The binder covered a mixed surface of helices and loops on the rhodanese domain of YibN, an uncharacterized Escherichia coli protein. Acidic and basic side chains made up much of this surface, alongside alanine, valine, leucine and glycine. The binder was an antibody Fv with a heavy chain (HC) and a light chain (LC), each numbered sequentially here.

Target sequence: NKEDAVVVDLRQRDDFRKGHIAGSINLLPSEIKANNVGELEKHKDKPVIVVDGSGMQCQEPANALTKAGFAQVFVLKEGVAGWAGENLPLVRGK

Starting Fv: VH: QVQLVQSGAEVKKPGASVKVSCKASGYTFTKYWMNWVRQAPGQGLEWMGEIDPEDGETYYDEKFQGRVTMTRDTSISTAYMELSRLRSDDTAVYYCARYADLGFTGFEYWGQGTTVTVSS VL: DIQMTQSPSFLSASVGDRVTITCRASQSILIFVAWYQQKPEKAPKRLIYKASSLQSGVPSRFSGSGSGTEFTLTISSLQPEDFATYYCQQEWYSPETFGQGTKLEIK

Co-folded model of the target and the binder:
């Protein structure tokens, strides 16, 4: 359920700032691999939806989050690109 | 009415620096990133970088990294672009530009342009 | 960086003609292309964003299409005020990049 889910955007900060799903937390794959998840730490019991640009590179970071104790981790199949391709809203900035 | 008003034309010698200002009005200055785009005589448009006026965070095209500094003064709703170690191929019209809205909307609002001429 | 290649670079046409300008991206940018019109000594004017969304106040003879790597701007019946230089821009990736421009002149 999107109302309860937390979205984690894996893209580089420059690309994230140009447009992302509203409310997304930007975390690099390297930060997740290092178990440095910042504010996402507070949401281990919530569904987490992992996104990248096209949906091709999310599985390894998603697996790392599961190993770090996140209960429900999902991947957005087509990433931010799919979201944008459906003309769904994107926001700019932090 | 959104307006972006830039400082006047500059003539500089190679090796000098130039600082162009862009005063914004008609909107909440800190809500929208400010972009800088230049255009050499008879040439196309070249994106230089952007600044988030809220916290001053900047992102530059690597072509300009080390020579460009973008800043802002939120008390007077003004953004600045400074280019150092000027060369003759930096001669161009420099524009500030803002997106129409949040997200991917293209640049709706442009300053009038500031001509910078670098000649020995 | 994403290269945006416009064709043609120069176009000569008559009032009333249908004109098409093409922009090709070096990799997919989905729909995130904007189109601009620029007249001499003026800042660019945005015509189209998200490949096909026409800005309010832009004449309906302008239209955009495309996705992925290939995009077009079409002027269905050229008017005297349409003689200008046209630029495409991608904004999906940082840094943002523009095509080299298409100068549209009266025949």
């Amino acid at each position: 359920n999107k109302e309860d889910a937390v979205v984690v955007d894996l893209r580089q900060r420059d690309d994230f700032r140009k447009g992302h799903i509203a409310g997304s937390i930007n975390l690099l794959p390297s930060e997740i691999k290092a178990n440095n998840v910042g504010e996402l730490e507070k949401h281990k019991d919530k569904p987490v939806i992992v996104v990248d640009g096209s949906g091709m590179q999310c599985q390894e970071p998603a697996n790392a989050l599961t190993k770090a104790g996140f209960a429900q981790v999902f991947v957005l199949k087509e990433g931010v690109a799919g979201w944008a391709g459906e003309n769904l809203p994107l926001v700019r900035g932090k | 009415q959104v307006q972006l008003v830039q400082s006047g034309a500059e003539v500089k010698k190679p090796g000098a620096s130039v600082k162009v200002s862009c005063k914004a009005s008609g909107y909440t200055f800190t809500k929208y990133w400010m972009n800088w785009v230049r255009q050499a005589p008879g040439q196309g448009l070249e994106w230089m970088g952007e600044i988030d006026p809220e916290d001053g965070e900047t992102y530059y095209d690597e072509k300009f990294q080390g020579r460009v500094t973008m800043t802002r003064d939120t008390s007077i709703s003004t953004a600045y672009m400074e280019l150092s170690r000027l060369r003759s191929d930096d001669t161009a019209v420099y524009y500030c530009a803002r997106y129409a809205d949040l997200g991917f909307t293209g640049f709706e609002y442009w300053g009038q342009g500031t001509t910078v001429t670098v000649s020995s | 960086d994403i290269q945006m290649t416009q064709s043609p670079s120069f176009l000569s046409a008559s009032v009333g003609d249908r004109v098409t300008i093409t922009c090709r991206a070096s990799q997919s940018i989905l729909i995130f292309v904007a189109w601009y019109q620029q007249k001499p000594e003026k800042a660019p004017k945005r015509l189209i964003y998200k490949a096909s969304s026409l800005q309010s106040g832009v004449p309906s003879r302008f239209s955009g299409s495309g996705s992925g790597t290939e995009f077009t701007l079409t002027i269905s019946s050229l008017q005297p005020e349409d003689f200008a230089t046209y630029y495409c821009q991608q904004e999906w990736y940082s840094p943002e990049t523009f095509g080299q421009g298409t100068k549209l002149e009266i025949k």

All structures and binding outcomes described here were computed predictions, not measurements.

At the start, HC Trp33 and Tyr59 lay against target Arg17, and HC Tyr99 against target Arg92. Each design was compared with the parent sequence, meaning the best-ranked sequence up to that point.

## Design 1: HC E50F and LC F32Y

For the variant combining HC E50F with LC F32Y, predicted binding deteriorated. In the parent sequence, HC Glu50 formed salt bridges with target Arg17 and Arg92, while LC Phe32 rested on target Ala84. The variant could not be placed reliably on the target. Removing a carboxylate from between arginines was a plausible cost, but the new tyrosine hydroxyl may also have contributed.

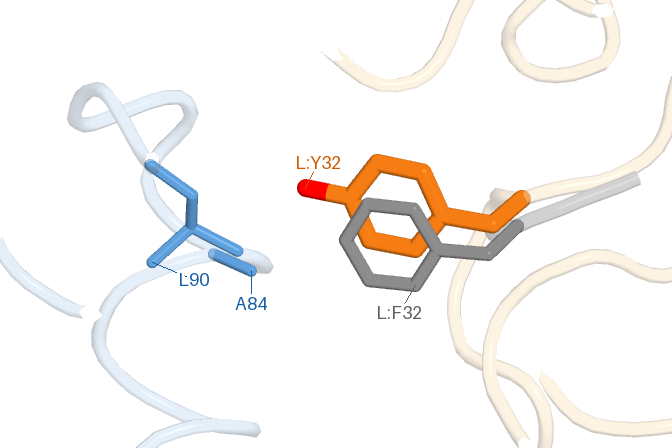
LC F32Y is shown near target Ala84 and Leu90, with the old side chain gray, the new one orange and target residues blue. Only one of the repeated predictions is pictured each time, with dashes for its possible hydrogen bonds; the text follows the consensus of the predictions, so the two can differ.

## Design 2: LC W92F

In terms of modelled binding, the LC W92F variant was impaired. LC Trp92 had covered target Val80 and Ala81, and no dependable complex emerged with phenylalanine. The smaller ring probably covered this nonpolar patch less well than the indole.

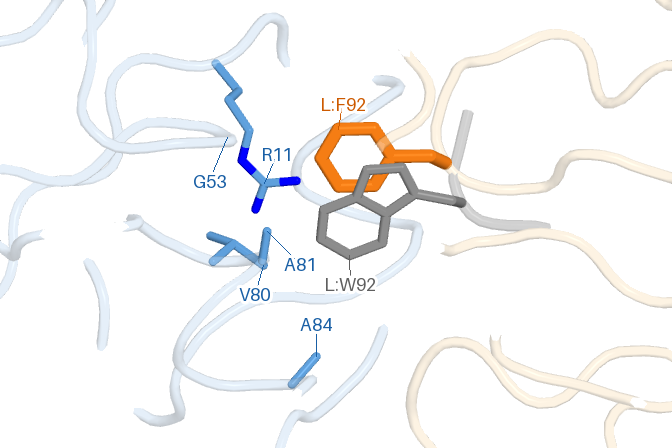
LC W92F is shown with target Gly53, Val80, Ala81 and Ala84.

## Design 3: HC F104S

The model indicated that HC F104S weakened the interface. HC Phe104, in CDR-H3, had packed against target Lys18, Gly19 and Leu90. The variant's binding geometry was uncertain, but a small, polar serine seemed unlikely to replace that broad hydrophobic contact.

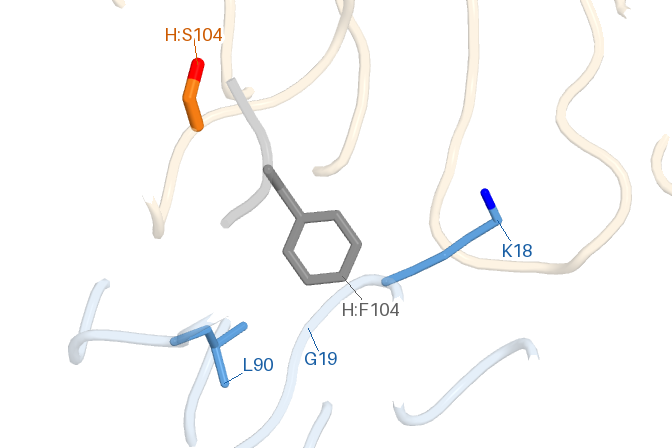
HC F104S is laid onto the parent's pose beside target Lys18, Gly19 and Leu90.

## Design 4: HC F104I and LC E96W

Together, the HC F104I and LC E96W substitutions greatly reduced predicted affinity. Isoleucine replaced the flat ring on target Gly19 and Leu90 with a branched group, while tryptophan put bulk where LC Glu96 had paired with target Lys18. With no trustworthy structure, the loss could not be divided between them.

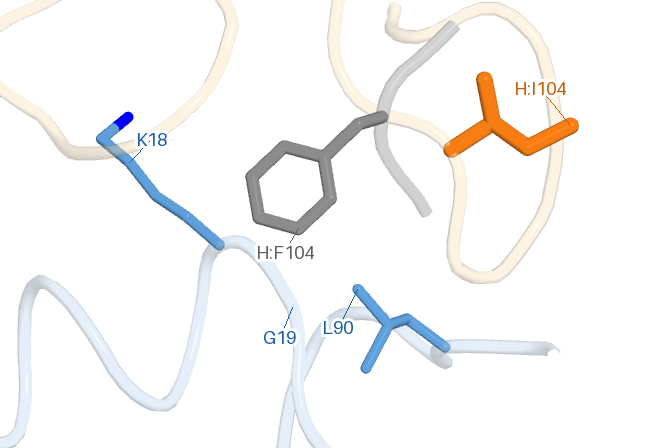
HC F104I is superimposed on the parent's pose with target Lys18, Gly19 and Leu90.

## Design 5: LC S94H

LC S94H was predicted to bind more loosely than the parent sequence. LC Ser94 had fitted against target Asp14 and Lys18 and made a backbone hydrogen bond to target Asp15. The histidine variant had no well-defined placement, leaving the cause unresolved.

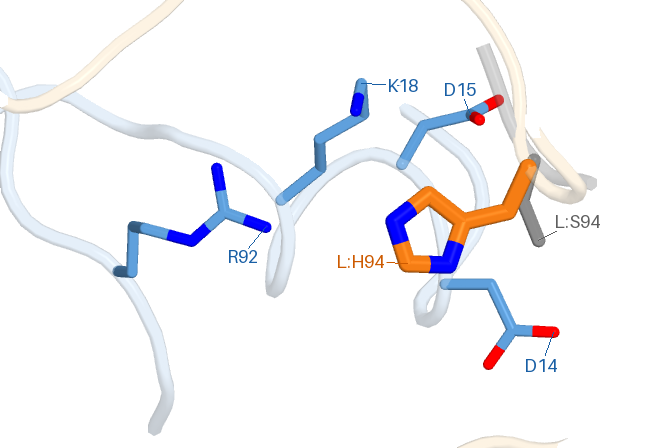
LC S94H is shown among target Asp14, Asp15, Lys18 and Arg92.

## Design 6: HC E50W and LC E96Y

The computed effect of HC E50W with LC E96Y was unfavorable. Both glutamates had faced basic target residues, HC Glu50 meeting Arg17 and Arg92 and LC Glu96 meeting Lys18. Lost charge pairing or crowding by the aromatic rings could have been responsible, although the complex was too uncertain to implicate either site.

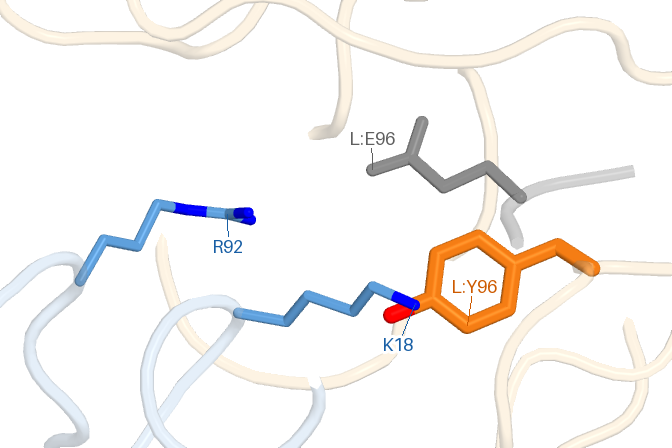
LC E96Y is shown beside target Lys18 and Arg92.

## Design 7: HC F104R and LC F32L

For the variant carrying HC F104R and LC F32L, predicted binding deteriorated sharply. Aromatic rings were removed from both the target's Lys18, Gly19 and Leu90 patch and its Ala84, and no reliable arrangement resulted. Arginine may have been repelled by target Lys18, but its effect was not isolated.

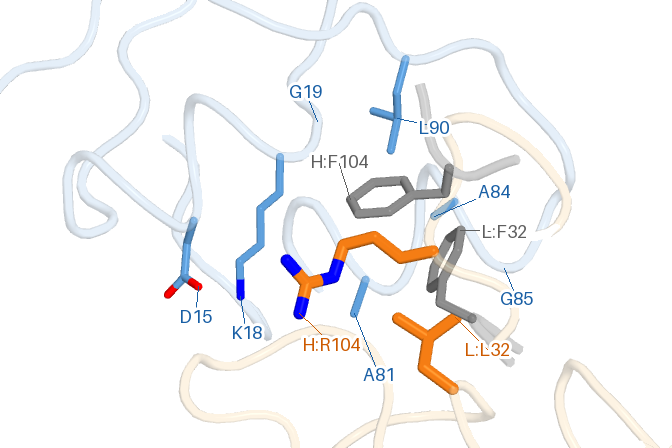
HC F104R and LC F32L are shown with target Lys18, Gly19, Ala81, Ala84 and Leu90.

## Design 8: LC S94F

In modelled binding, the LC S94F variant was essentially unchanged. Phenylalanine kept the contact with target Asp14 and the backbone hydrogen bond to Asp15. It lost the contact with target Lys18, while LC Leu30 gained one with target Ser54. The site thus appeared to accept a large side chain without benefiting, and serine was retained.

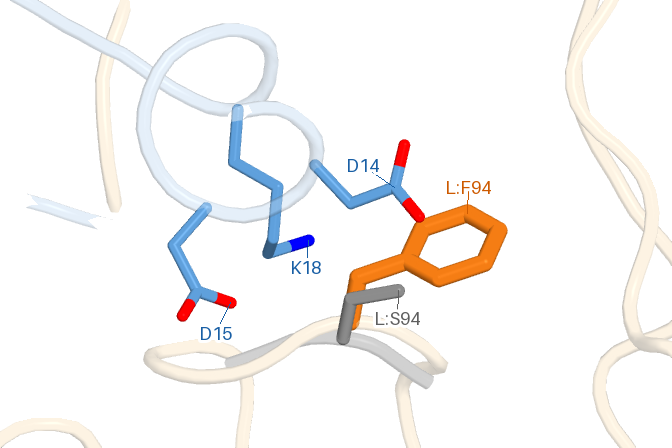
LC S94F is shown beside target Asp14, Asp15 and Lys18.

## Design 9: LC S94R

According to the model, LC S94R weakened the interface. Serine's neighbors included the acidic target residues Asp14 and Asp15, yet arginine yielded no convincing complex. Because phenylalanine had been tolerated, positive charge near target Lys18 was a likelier explanation than size alone. The starting Fv remained the parent sequence.

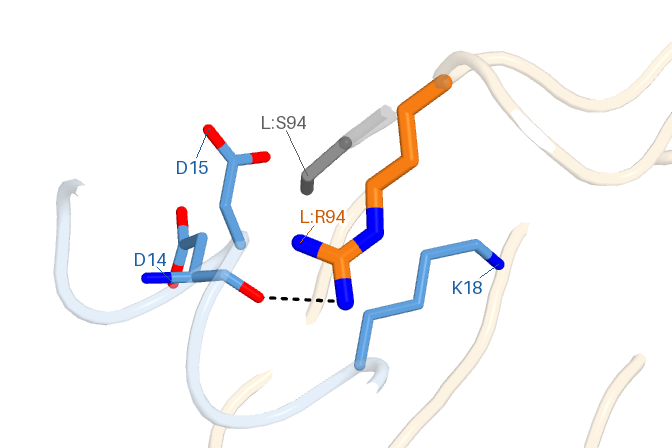
LC S94R is shown with target Asp14, Asp15 and Lys18.

## Design 10: LC L30E

The LC L30E substitution enhanced predicted affinity. Like leucine, glutamate at this CDR-L1 position lay against target Ala81, and elsewhere HC Gly103 gained a backbone hydrogen bond to target Arg92. The local contact did not explain the gain, although an acidic group may have suited the surroundings better. This design became the parent sequence.

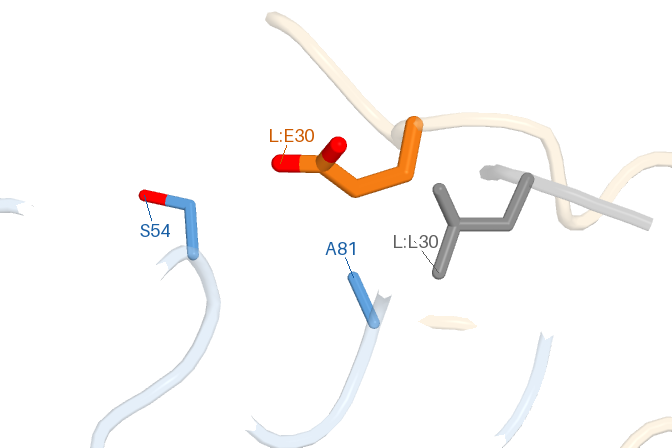
LC L30E is shown near target Ser54 and Ala81.

## Design 11: LC E30D and LC E96P

LC E30D with LC E96P was predicted to bind more tightly than the parent sequence. Aspartate stayed against target Ala81, whereas proline gave up the salt bridge to target Lys18 and only grazed that residue. HC Leu102 gained contact with target Asn87, and HC Phe104 with target Val80. The hydrogen bond from LC Lys50 moved along the target backbone from Ala84 to Gly85, while HC Tyr99 and Gly103 lost theirs to target Arg92.

These scattered changes suggested that the interface had resettled, perhaps because proline constrained CDR-L3. Neither substitution could be credited alone, and both were carried forward.

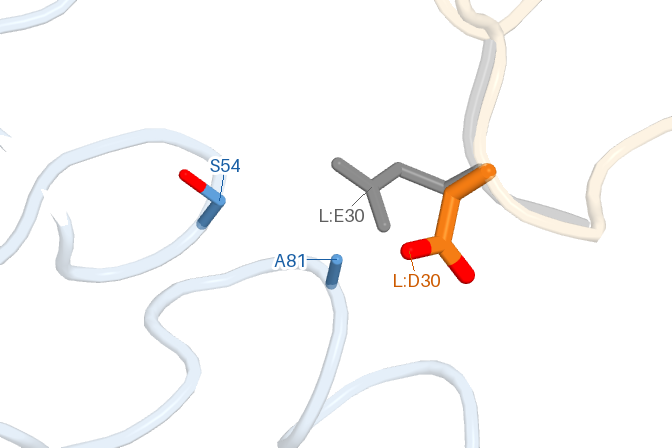
LC E30D is shown near target Ser54 and Ala81.

## Design 12: LC W92F and LC P96E

Pairing LC W92F with LC P96E was unfavorable for computed binding. LC Phe92 kept tryptophan's contacts with target Gly53 and Ala81 but no longer reached Val80. Salt bridges returned between LC Glu96 and target Lys18 and between HC Glu50 and target Arg92. HC Leu102 shifted from target Asn87 to Leu90 and Val91, and hydrogen bonds from HC Tyr99 to target Lys18 and LC Lys50 to target Gly85 disappeared.

The restored salt bridges evidently did not offset the losses. The result agreed with design 2, and neither substitution was kept.

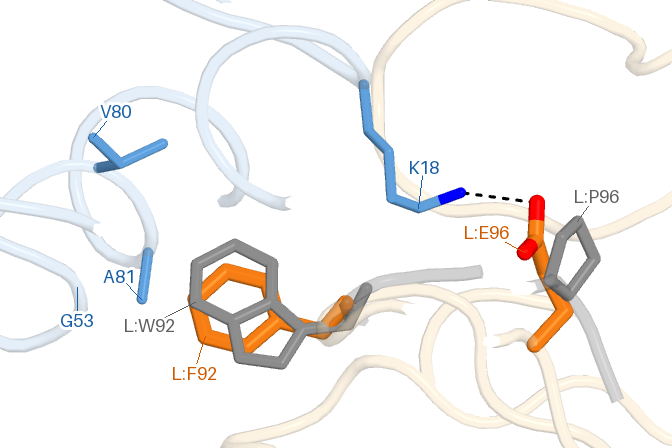
LC W92F and LC P96E are shown with target Lys18, Gly53, Val80 and Ala81.

## Design 13: HC G103F

For the HC G103F variant, predicted binding improved. Glycine had scarcely reached target Leu90, whereas phenylalanine spread across target Gly19, Leu90, Val91 and Arg92. LC Lys50 also gained packing against target Gly85, although LC Glu91 lost a salt bridge to target Arg92. Burial of previously underused nonpolar surface probably outweighed that loss, and the substitution joined the parent sequence.

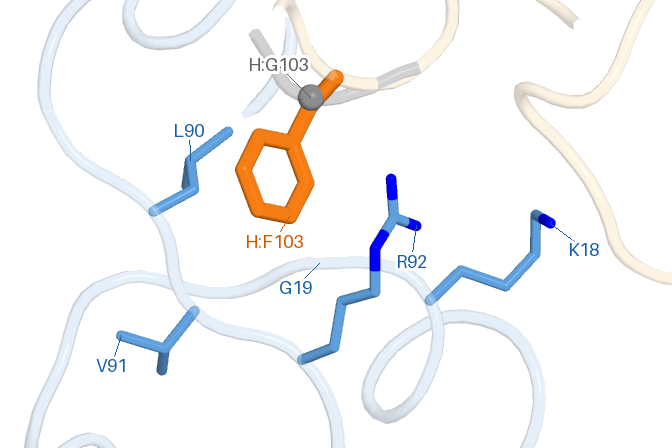
HC G103F is shown with target Gly19, Leu90, Val91 and Arg92.

## Design 14: HC F103M and LC S94K

In predicted binding, the variant with HC F103M and LC S94K was severely impaired. Its position on the target could not be established. Flexible methionine may have covered target Leu90 and Val91 less well than the ring, while lysine, like the earlier arginine, brought positive charge to a site beside target Lys18. Either could have dominated, and both were discarded.

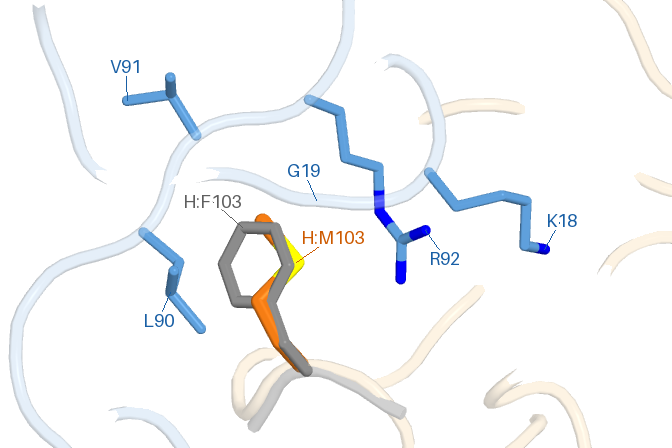
HC F103M is shown with target Gly19, Leu90, Val91 and Arg92.

## Design 15: LC W92Y

The model indicated that LC W92Y greatly weakened the interface. Tryptophan had spanned target Gly53, Val80 and Ala81, and tyrosine gave no credible bound structure. A smaller ring bearing a polar hydroxyl was presumably a poor match for this patch, and tryptophan stayed.

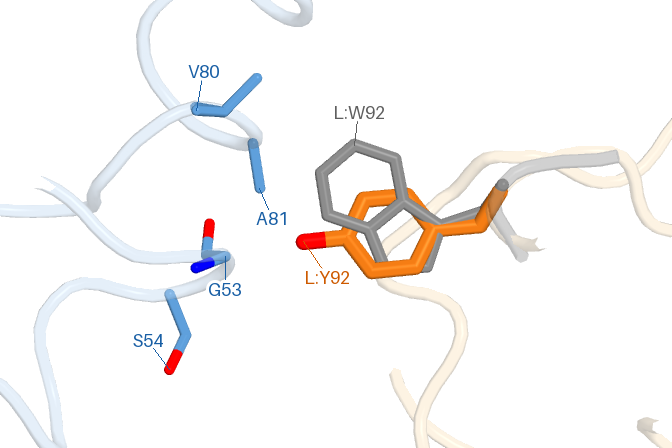
LC W92Y is laid onto the parent's pose beside target Gly53, Ser54, Val80 and Ala81.

## What the predictions favored

Design 13 ranked best overall, with predicted binding far better than at the start. It differed from the starting Fv by HC G103F, LC L30D and LC E96P.

Final Fv: VH: QVQLVQSGAEVKKPGASVKVSCKASGYTFTKYWMNWVRQAPGQGLEWMGEIDPEDGETYYDEKFQGRVTMTRDTSISTAYMELSRLRSDDTAVYYCARYADLFFTGFEYWGQGTTVTVSS VL: DIQMTQSPSFLSASVGDRVTITCRASQSIDIFVAWYQQKPEKAPKRLIYKASSLQSGVPSRFSGSGSGTEFTLTISSLQPEDFATYYCQQEWYSPPTFGQGTKLEIK

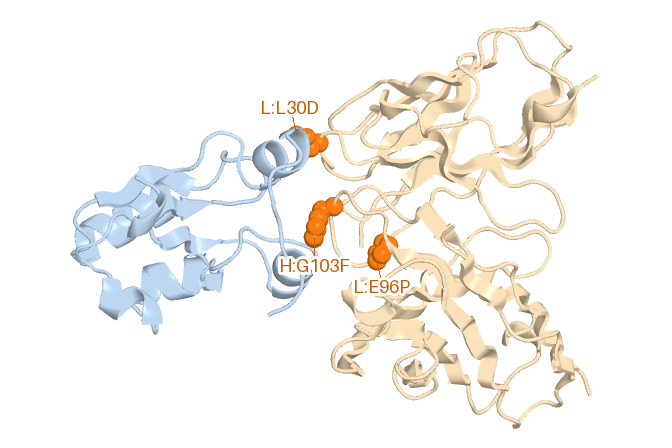
The final complex is shown with the target pale blue, the binder pale orange and side chains that differ from the start as orange spheres.

The predictions favored aromatic packing on the target's nonpolar patches: phenylalanines at HC 103 and 104 around target Gly19 and Leu90, and tryptophan at LC 92 over target Gly53, Val80 and Ala81. Around these, HC Glu50 and Glu57 paired with target Arg17 and Lys94, and HC Trp33, Tyr59 and Tyr99 and LC Phe32 added further rings, although none of these was varied alone.

An acidic residue was preferred to leucine at LC 30. Proline suited LC 96, at least alongside LC Asp30, so a salt bridge to target Lys18 appeared dispensable. LC 94 accepted serine or phenylalanine, both preserving the backbone hydrogen bond to target Asp15. The predictions argued against smaller rings at LC 92, histidine or basic residues at LC 94, and serine at HC 104. On the weaker evidence of paired substitutions, they also disfavored other nonaromatic residues at HC 103 and 104, and bulky aromatics at HC 50 and LC 96.